A phenylalanine on a strand of glutathione-disulfide reductase lies at the heart of this binding site, with valines beside it and charged side chains around the rim. The starting design, a 74-residue minibinder, lays its first helix across this surface and adds contacts from its second. All structures and outcomes here come from computation, so each statement about binding reflects a prediction, not a measurement.

Target sequence: MLWQVALAEGHALADTLYNNLPRTADHTNVPSAVFTSPPVSCVGYTETQARQVYGEIDVYVSKFTPLRHTLSKRDEKTFMKLIVDRKTDRVVGAHMVGADAPEIIQGVAIAVKCGATKKQFDSTVGIHPSAAEEFVTMRTKRE

Starting design: SADEDDRARLALFRQILSLYLDAHYYLVIEPAPRVTSEEGKERARDLGRRMRRSRALFRRQVAATEARLAARAQ

This is the structural model for those sequences.
Amino acid sequence: MLWQVALAEGHALADTLYNNLPRTADHTNVPSAVFTSPPVSCVGYTETQARQVYGEIDVYVSKFTPLRHTLSKRDEKTFMKLIVDRKTDRVVGAHMVGADAPEIIQGVAIAVKCGATKKQFDSTVGIHPSAAEEFVTMRTKRE
Amino acid sequence: SADEDDRARLALFRQILSLYLDAHYYLVIEPAPRVTSEEGKERARDLGRRMRRSRALFRRQVAATEARLAARAQ
């Protein structure tokens, strides 16, 4: 019921949140997607939440135009962010804005749920060309 | 409870709003001085407009949720 009130102009947002989420800390591992233009998807903690829970974190960001879009008239940029607990190297948050965000984060969410580290992300061979491979090649740490 | 549902909704909306703010900065604002072609400028304006529209949507959702929580606290 309540998720429907939140979607006056939204679309799939509440289906993920209200139909499936327990009301515990476990919901941090539940992936979410919003099918706006551009689409948005995320799993795990925000920067603010991660700083509160873990203290020291590393934040990785990437901005790029997927190769697929450079060959079309819809030349849209993509933004990705990974949040890493510095003490354990675990990826505790993954965020994306851009085409295919829901599909890509759905896959990444499995790794986050399993406690994958940034080192494990980086050691994964990316599928080229794909937008998703950027999540395993992010090298730009934000200050 | 209705309060627990609204708190979860609020947390999610704030998370999405924060992500759109980051994306707007990194994809539109930060690169703007380096965009010189008219095609690039038009793409940046279009993306910025869509980002602002989405942010406005989630700002409204946050405000509505906060108002419900405040009303029930009385």
């Amino acid at each position: 019921m309540l998720w429907q009130v939140a979607l006056a102009e939204g679309h799939a947002l509440a289906d993920t949140l209200y139909n499936n989420l327990p009301r515990t800390a476990d919901h941090t591992n539940v992936p979410s997607a919003v099918f706006t233009s551009p689409p948005v998807s995320c799993v795990g903690y925000t920067e603010t939440q991660a700083r509160q829970v873990y203290g020291e974190i590393d934040v990785y960001v990437s901005k790029f135009t997927p190769l697929r879009h450079t060959l079309s008239k819809r030349d849209e940029k993509t933004f990705m962010k990974l949040i890493v607990d510095r003490k354990t190297d675990r990826v505790v948050g993954a965020h994306m804005v851009g085409a295919d965000a829901p599909e890509i984060i759905q896959g990444v969410a499995i790794a986050v749920k399993c406690g994958a580290t940034k080192k494990q992300f980086d050691s994964t061979v990316g599928i080229h060309p794909s937008a998703a491979e950027e999540f395993v090649t992010m090298r730009t740490k934000r200050e | 409870s209705a309060d627990e549902d609204d708190r979860a909704r609020l947390a999610l909306f704030r998370q999405i709003l924060s992500l759109y703010l980051d994306a707007h900065y990194y994809l539109v604002i930060e690169p703007a001085p380096r965009v010189t072609s008219e095609e690039g400028k038009e793409r940046a304006r279009d993306l910025g407009r869509r980002m602002r529209r989405s942010r406005a949507l989630f700002r409204r959702q946050v405000a509505a949720t906060e108002a419900r929580l405040a009303a029930r606290a009385q």

Each candidate is made from, and compared with, the best design so far, called the reference.

The first candidate pairs D22→Q with Y26→E in helix 1, and predicted binding is about unchanged. Q22 replaces a salt bridge to target K81 with a hydrogen bond. E26 gives up the tyrosine's packing against target V61 and R142 but forms a salt bridge with K63. The binder shifts, and the gains and losses may cancel. The starting design remains the reference.

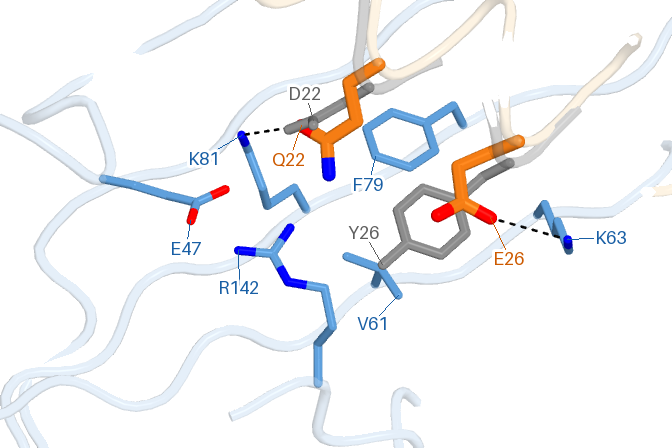
D22→Q and Y26→E, with old side chains in gray, new ones in orange, and target residues including K63, F79 and K81 in blue. Here and below, any dashes link polar atoms that lie close in one sampled model; the discussion ignores those that don't recur across predictions.

L12→F, earlier in helix 1, improves predicted binding. The leucine rests against target L17, whereas the ring reaches the target's strand residues S32 and V34. Covering more of this largely nonpolar patch probably outweighs the loss of a salt bridge between binder R43 and target D75. F12 is carried forward.

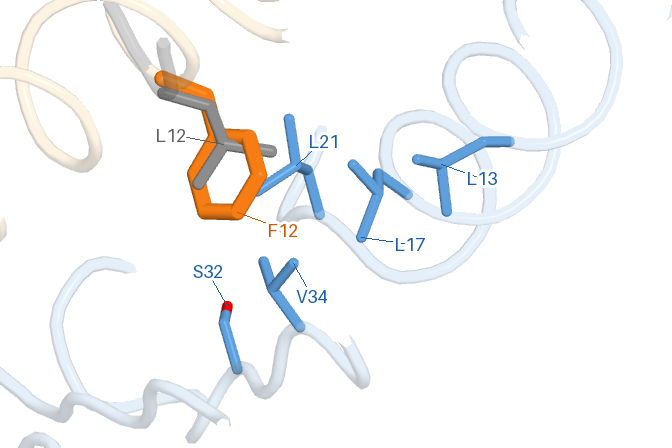
L12→F among target L13, L17, L21, S32 and V34.

With Y20→L in helix 1, predicted binding improves. The tyrosine hydrogen-bonds to target T36 and the backbone of P38, and touches P38, V40 and V97; leucine keeps only V40. Elsewhere, binder R9 gains a salt bridge to target D15, and binder S54 meets target T36. The smaller side chain may let its neighbors settle closer. L20 joins the reference.

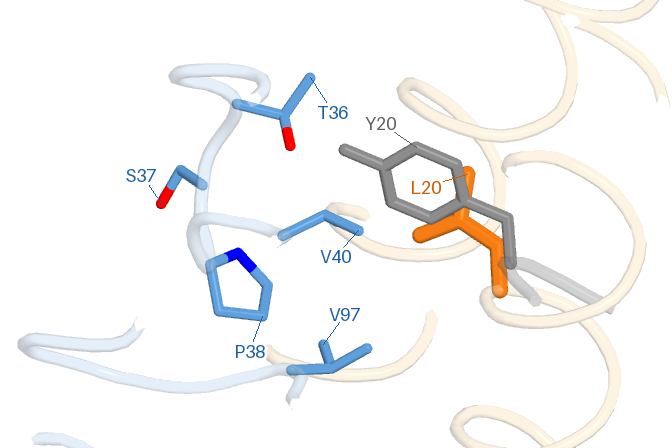
Y20→L beside target T36, P38, V40 and V97.

Combining A11→L in helix 1 with R50→K in helix 2 makes little difference to predicted binding. L11 reaches target H27, where alanine has no lasting contact, and K50 stays against target S37 without the arginine's hydrogen bond. Neither mutation is kept.

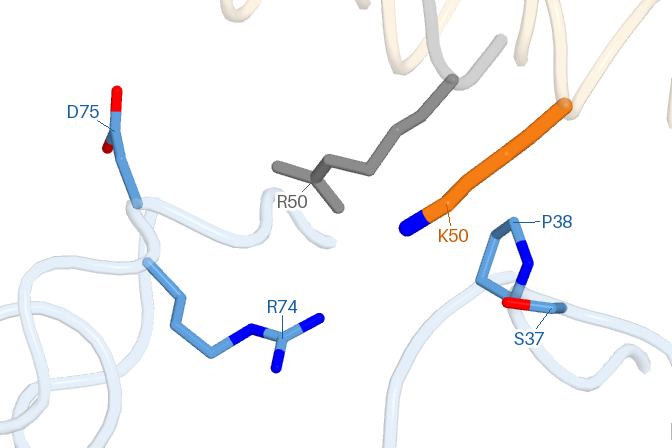
R50→K near target S37, P38, R74 and D75.

Q15→N in helix 1 and F58→I in helix 2 together leave predicted binding much the same. Both side chains shrink: N15 keeps target T46 but loses C42, and I58 only grazes target V34. The binder shifts, and its D5 and R9 lose their salt bridges. The contacts do not explain why these losses cost so little, and the reference stands.

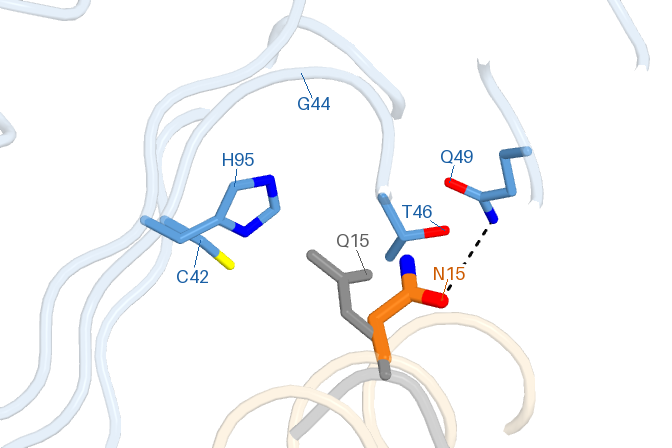
Q15→N with target C42, G44, T46 and H95.

The candidate carrying D22→N and E30→K, both in helix 1, shows greatly reduced predicted binding. N22 still touches target F79 but has no salt bridge to K81, while K30 puts a positive charge beside target K63, the glutamate's former partner. Binder Y26 also loses target V61. Removing one attraction and reversing another is a plausible cause, though the two effects cannot be separated.

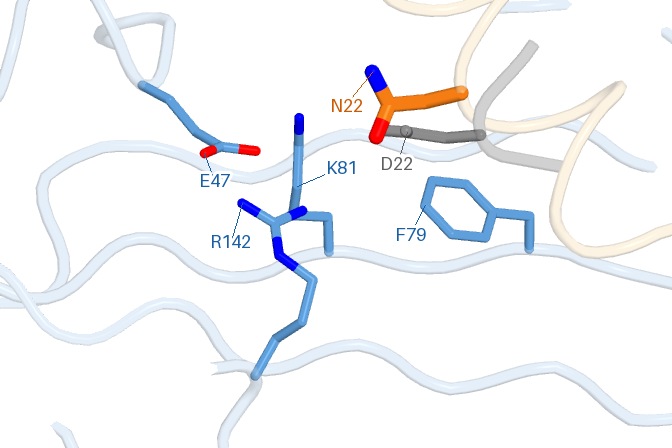
D22→N among target E47, F79, K81 and R142.

R50→S reduces predicted binding. Arginine lies along the target's loop residue S37 and hydrogen-bonds to it, while serine hardly reaches it. The bridge from binder R9 to target D15 also disappears. Since lysine is tolerated here alongside A11→L, length may matter more than the hydrogen bond. R50 stays.

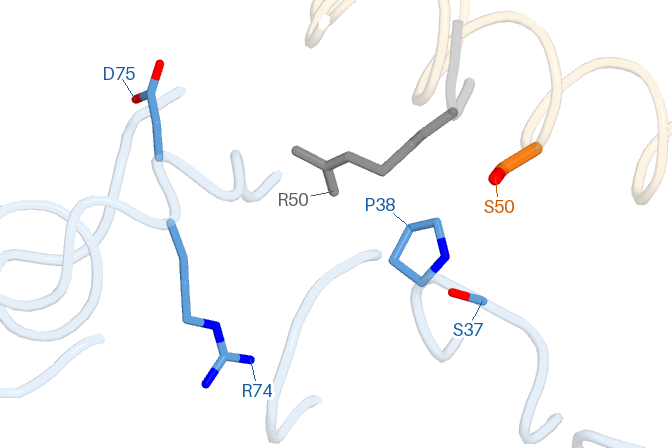
R50→S near target S37, P38 and D75.

Predicted binding holds steady with D5→L, near the start of helix 1. A salt bridge to target R23 becomes a packing contact. Binder F12 and F13 gain target P22 and L21 respectively, while F12 loses target L17 and binder R9 loses target D15 and Y18. This end seems able to trade one set of contacts for another. The mutation is not retained.

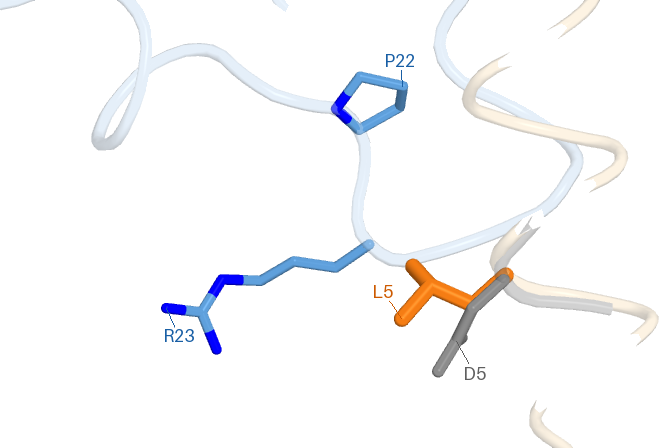
D5→L by target P22 and R23, with the old binder overlaid on the new pose.

D22→E together with Y26→E improves predicted binding. The longer acid at position 22 forms salt bridges with both K81 and R142 of the target, although it remains near E47. E26 stays against target F79 and engages K63 through a salt bridge and a backbone hydrogen bond. Binder R9 loses its bridge to target D15. The earlier pairing of E26 with Q22 brings no gain, which hints that charge at position 22 matters, but that candidate also differs at positions 12 and 20. Both glutamates enter the reference.

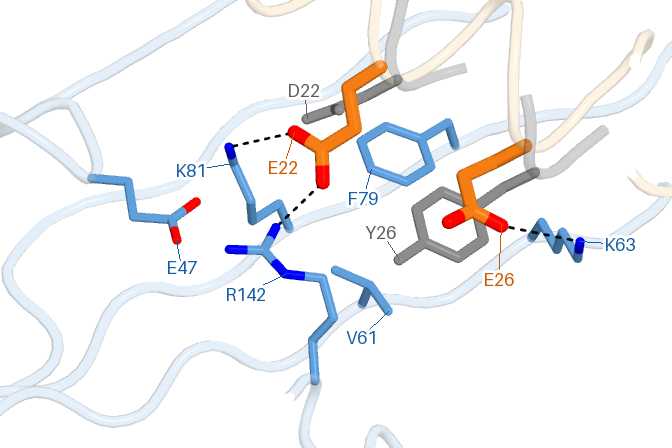
D22→E and Y26→E among target E47, K63, F79, K81 and R142.

L20→F lowers predicted binding, even though the ring keeps target V40 and adds T36. Leucine has now outranked both tyrosine and phenylalanine, suggesting that the space beside this target loop suits a smaller, aliphatic side chain. L20 remains.

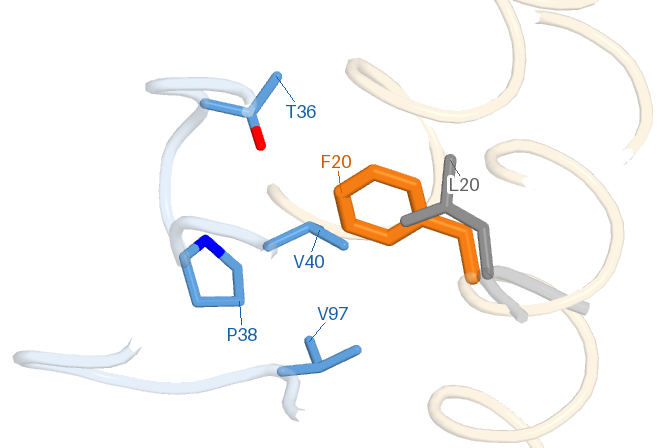
L20→F beside target T36, P38, V40 and V97.

A8→Y in helix 1 has no appreciable effect on predicted binding. Alanine only brushes target L21, and the much larger tyrosine does no more than brush L21 and P22. The position appears peripheral, and the reference keeps its alanine.

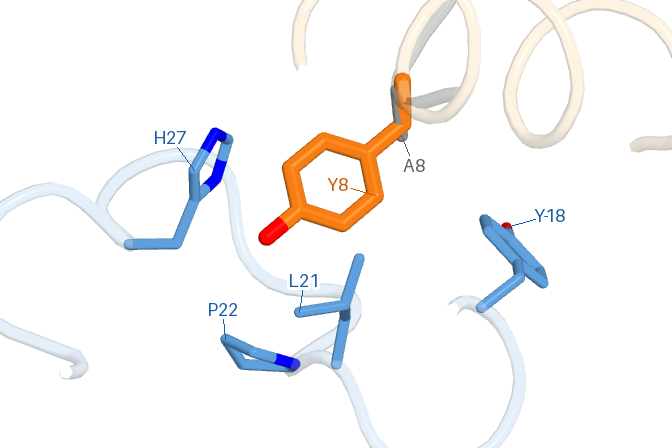
A8→Y near target Y18, L21, P22 and H27.

Predicted binding falls sharply with A23→G in helix 1. The alanine's methyl group sits against target F79 and V97. Glycine makes only glancing contact with target K77 and F79, and the binder adopts a different pose. Lost nonpolar packing is a likely cause, perhaps compounded by glycine's tendency to loosen a helix.

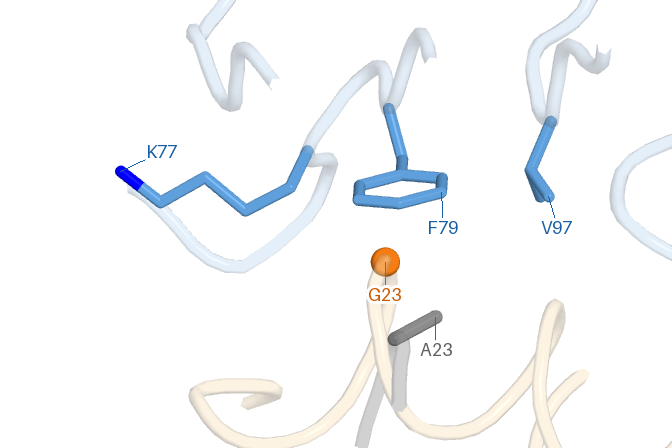
A23→G facing target K77, F79 and V97.

R60→G in helix 2 leaves predicted binding essentially unchanged. Neither residue holds a consistent contact with the target in this background, so there is apparently little to lose at the interface. The reference stays as it is.

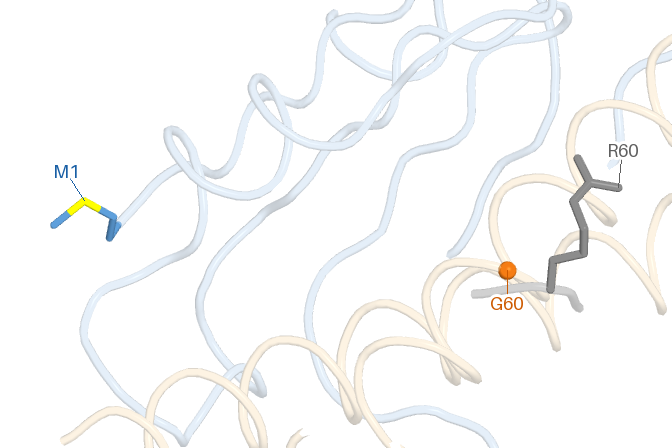
R60→G shown with target M1.

Making L19→S and E22→R together in helix 1 greatly reduces predicted binding. Leucine nestles among target V40, F79, H95 and V97, whereas serine offers only a hydrogen bond to H95. R22 pairs with target E47 but gives up K81 and R142. The binder shifts, gaining contacts around target C42, G44 and T46, while its M51 leaves target P38. The lost hydrophobic packing, the charge reversal or both could be responsible.

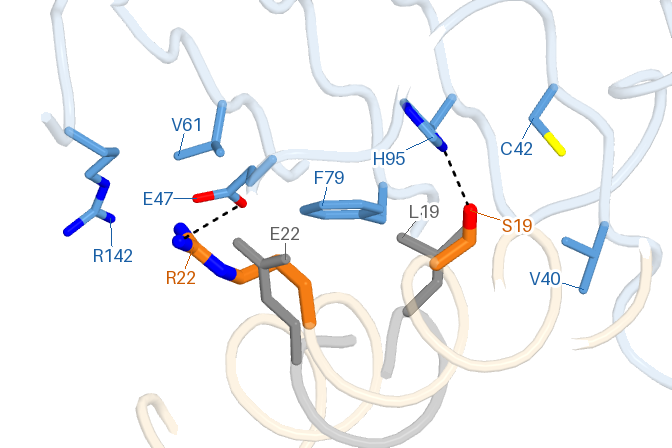
L19→S and E22→R among target V40, E47, F79, H95 and R142.

After R9→Y in helix 1, predicted binding is about level with the reference. The side chain moves from target Y18 to L21, and binder A8 also meets L21 as the pose shifts. This looks like an even exchange, and it is not carried forward.

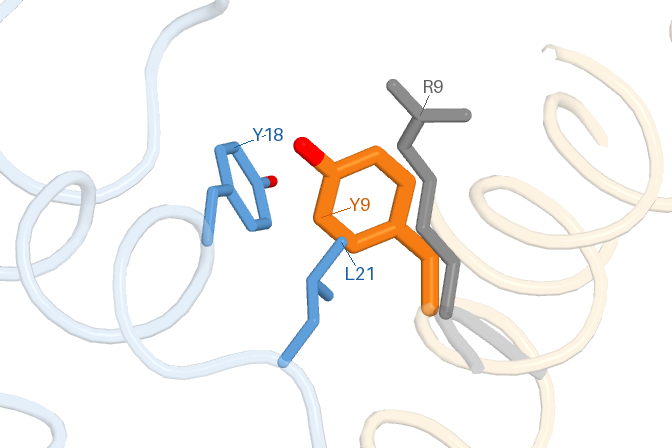
R9→Y beside target Y18 and L21.

A23→M brings a large reduction in predicted binding. Methionine still touches target F79 and V97, but the binder shifts: its L19 loses those same residues and its L27 loses target T78. The extra bulk probably props the helix away from the strands. Taken with the glycine result, this suggests a space that fits about one methyl group.

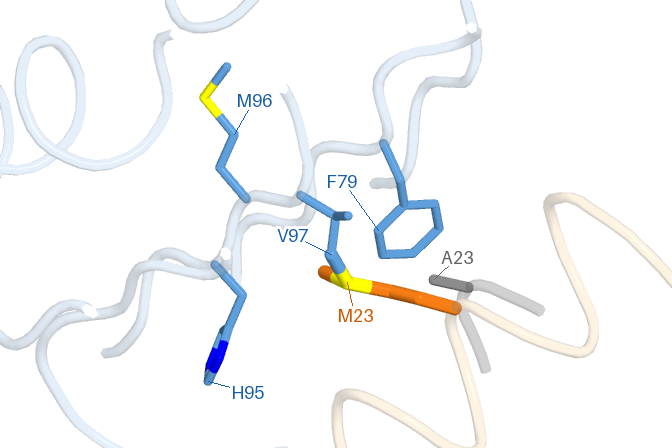
A23→M against target F79, H95, M96 and V97.

With E30→V, predicted binding is about the same. Valine gives up the salt bridge to target K63, while binder E26 trades its backbone hydrogen bond for packing against that lysine, and binder R34 no longer sits close to its like charge. The acid at position 30 seems dispensable when E26 is present. The reference is retained.

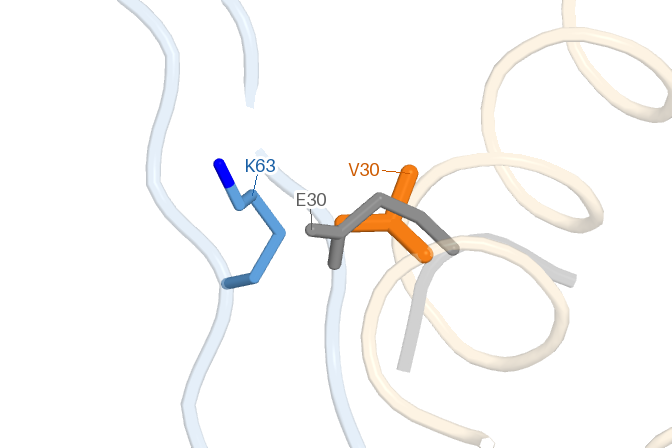
E30→V near target K63.

The best design overall carries L12→F, Y20→L, D22→E and Y26→E. Its predicted binding is greatly improved over the start, and its interface is modelled with confidence.

Final design: SADEDDRARLAFFRQILSLLLEAHYELVIEPAPRVTSEEGKERARDLGRRMRRSRALFRRQVAATEARLAARAQ

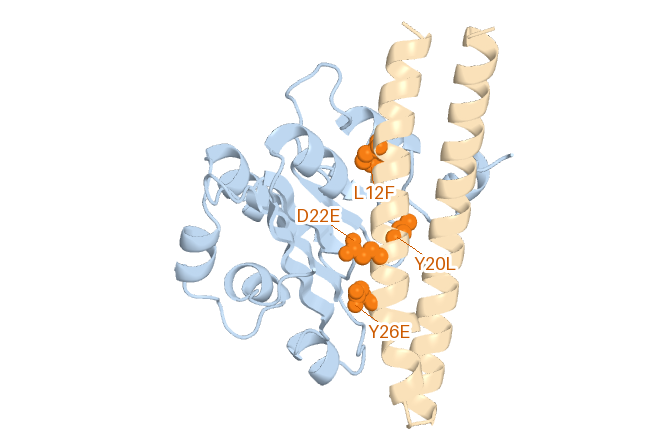
The whole final complex, with the target in pale blue, the binder in pale orange, and side chains that differ from the start as orange spheres.

The predictions favor a binder whose first helix fits closely over the target's V40, F79 and V97, with leucine at position 19, alanine at 23, and leucine in preference to an aromatic ring at 20. A phenylalanine at binder position 12 extends the packing toward target S32 and V34. Glutamates at 22 and 26, favored as a pair, complement the target's K81, R142 and K63, and a long side chain at binder position 50 reaches target S37. Binder positions 5, 8, 9 and 60 accept the mutations tried, as does position 30 with valine once E26 is in place. The changes to avoid are removing or adding bulk at 23, shortening 50 to serine, and the combinations that place a positive charge at 22 or 30 while giving up the leucine at 19 or the acid at 22.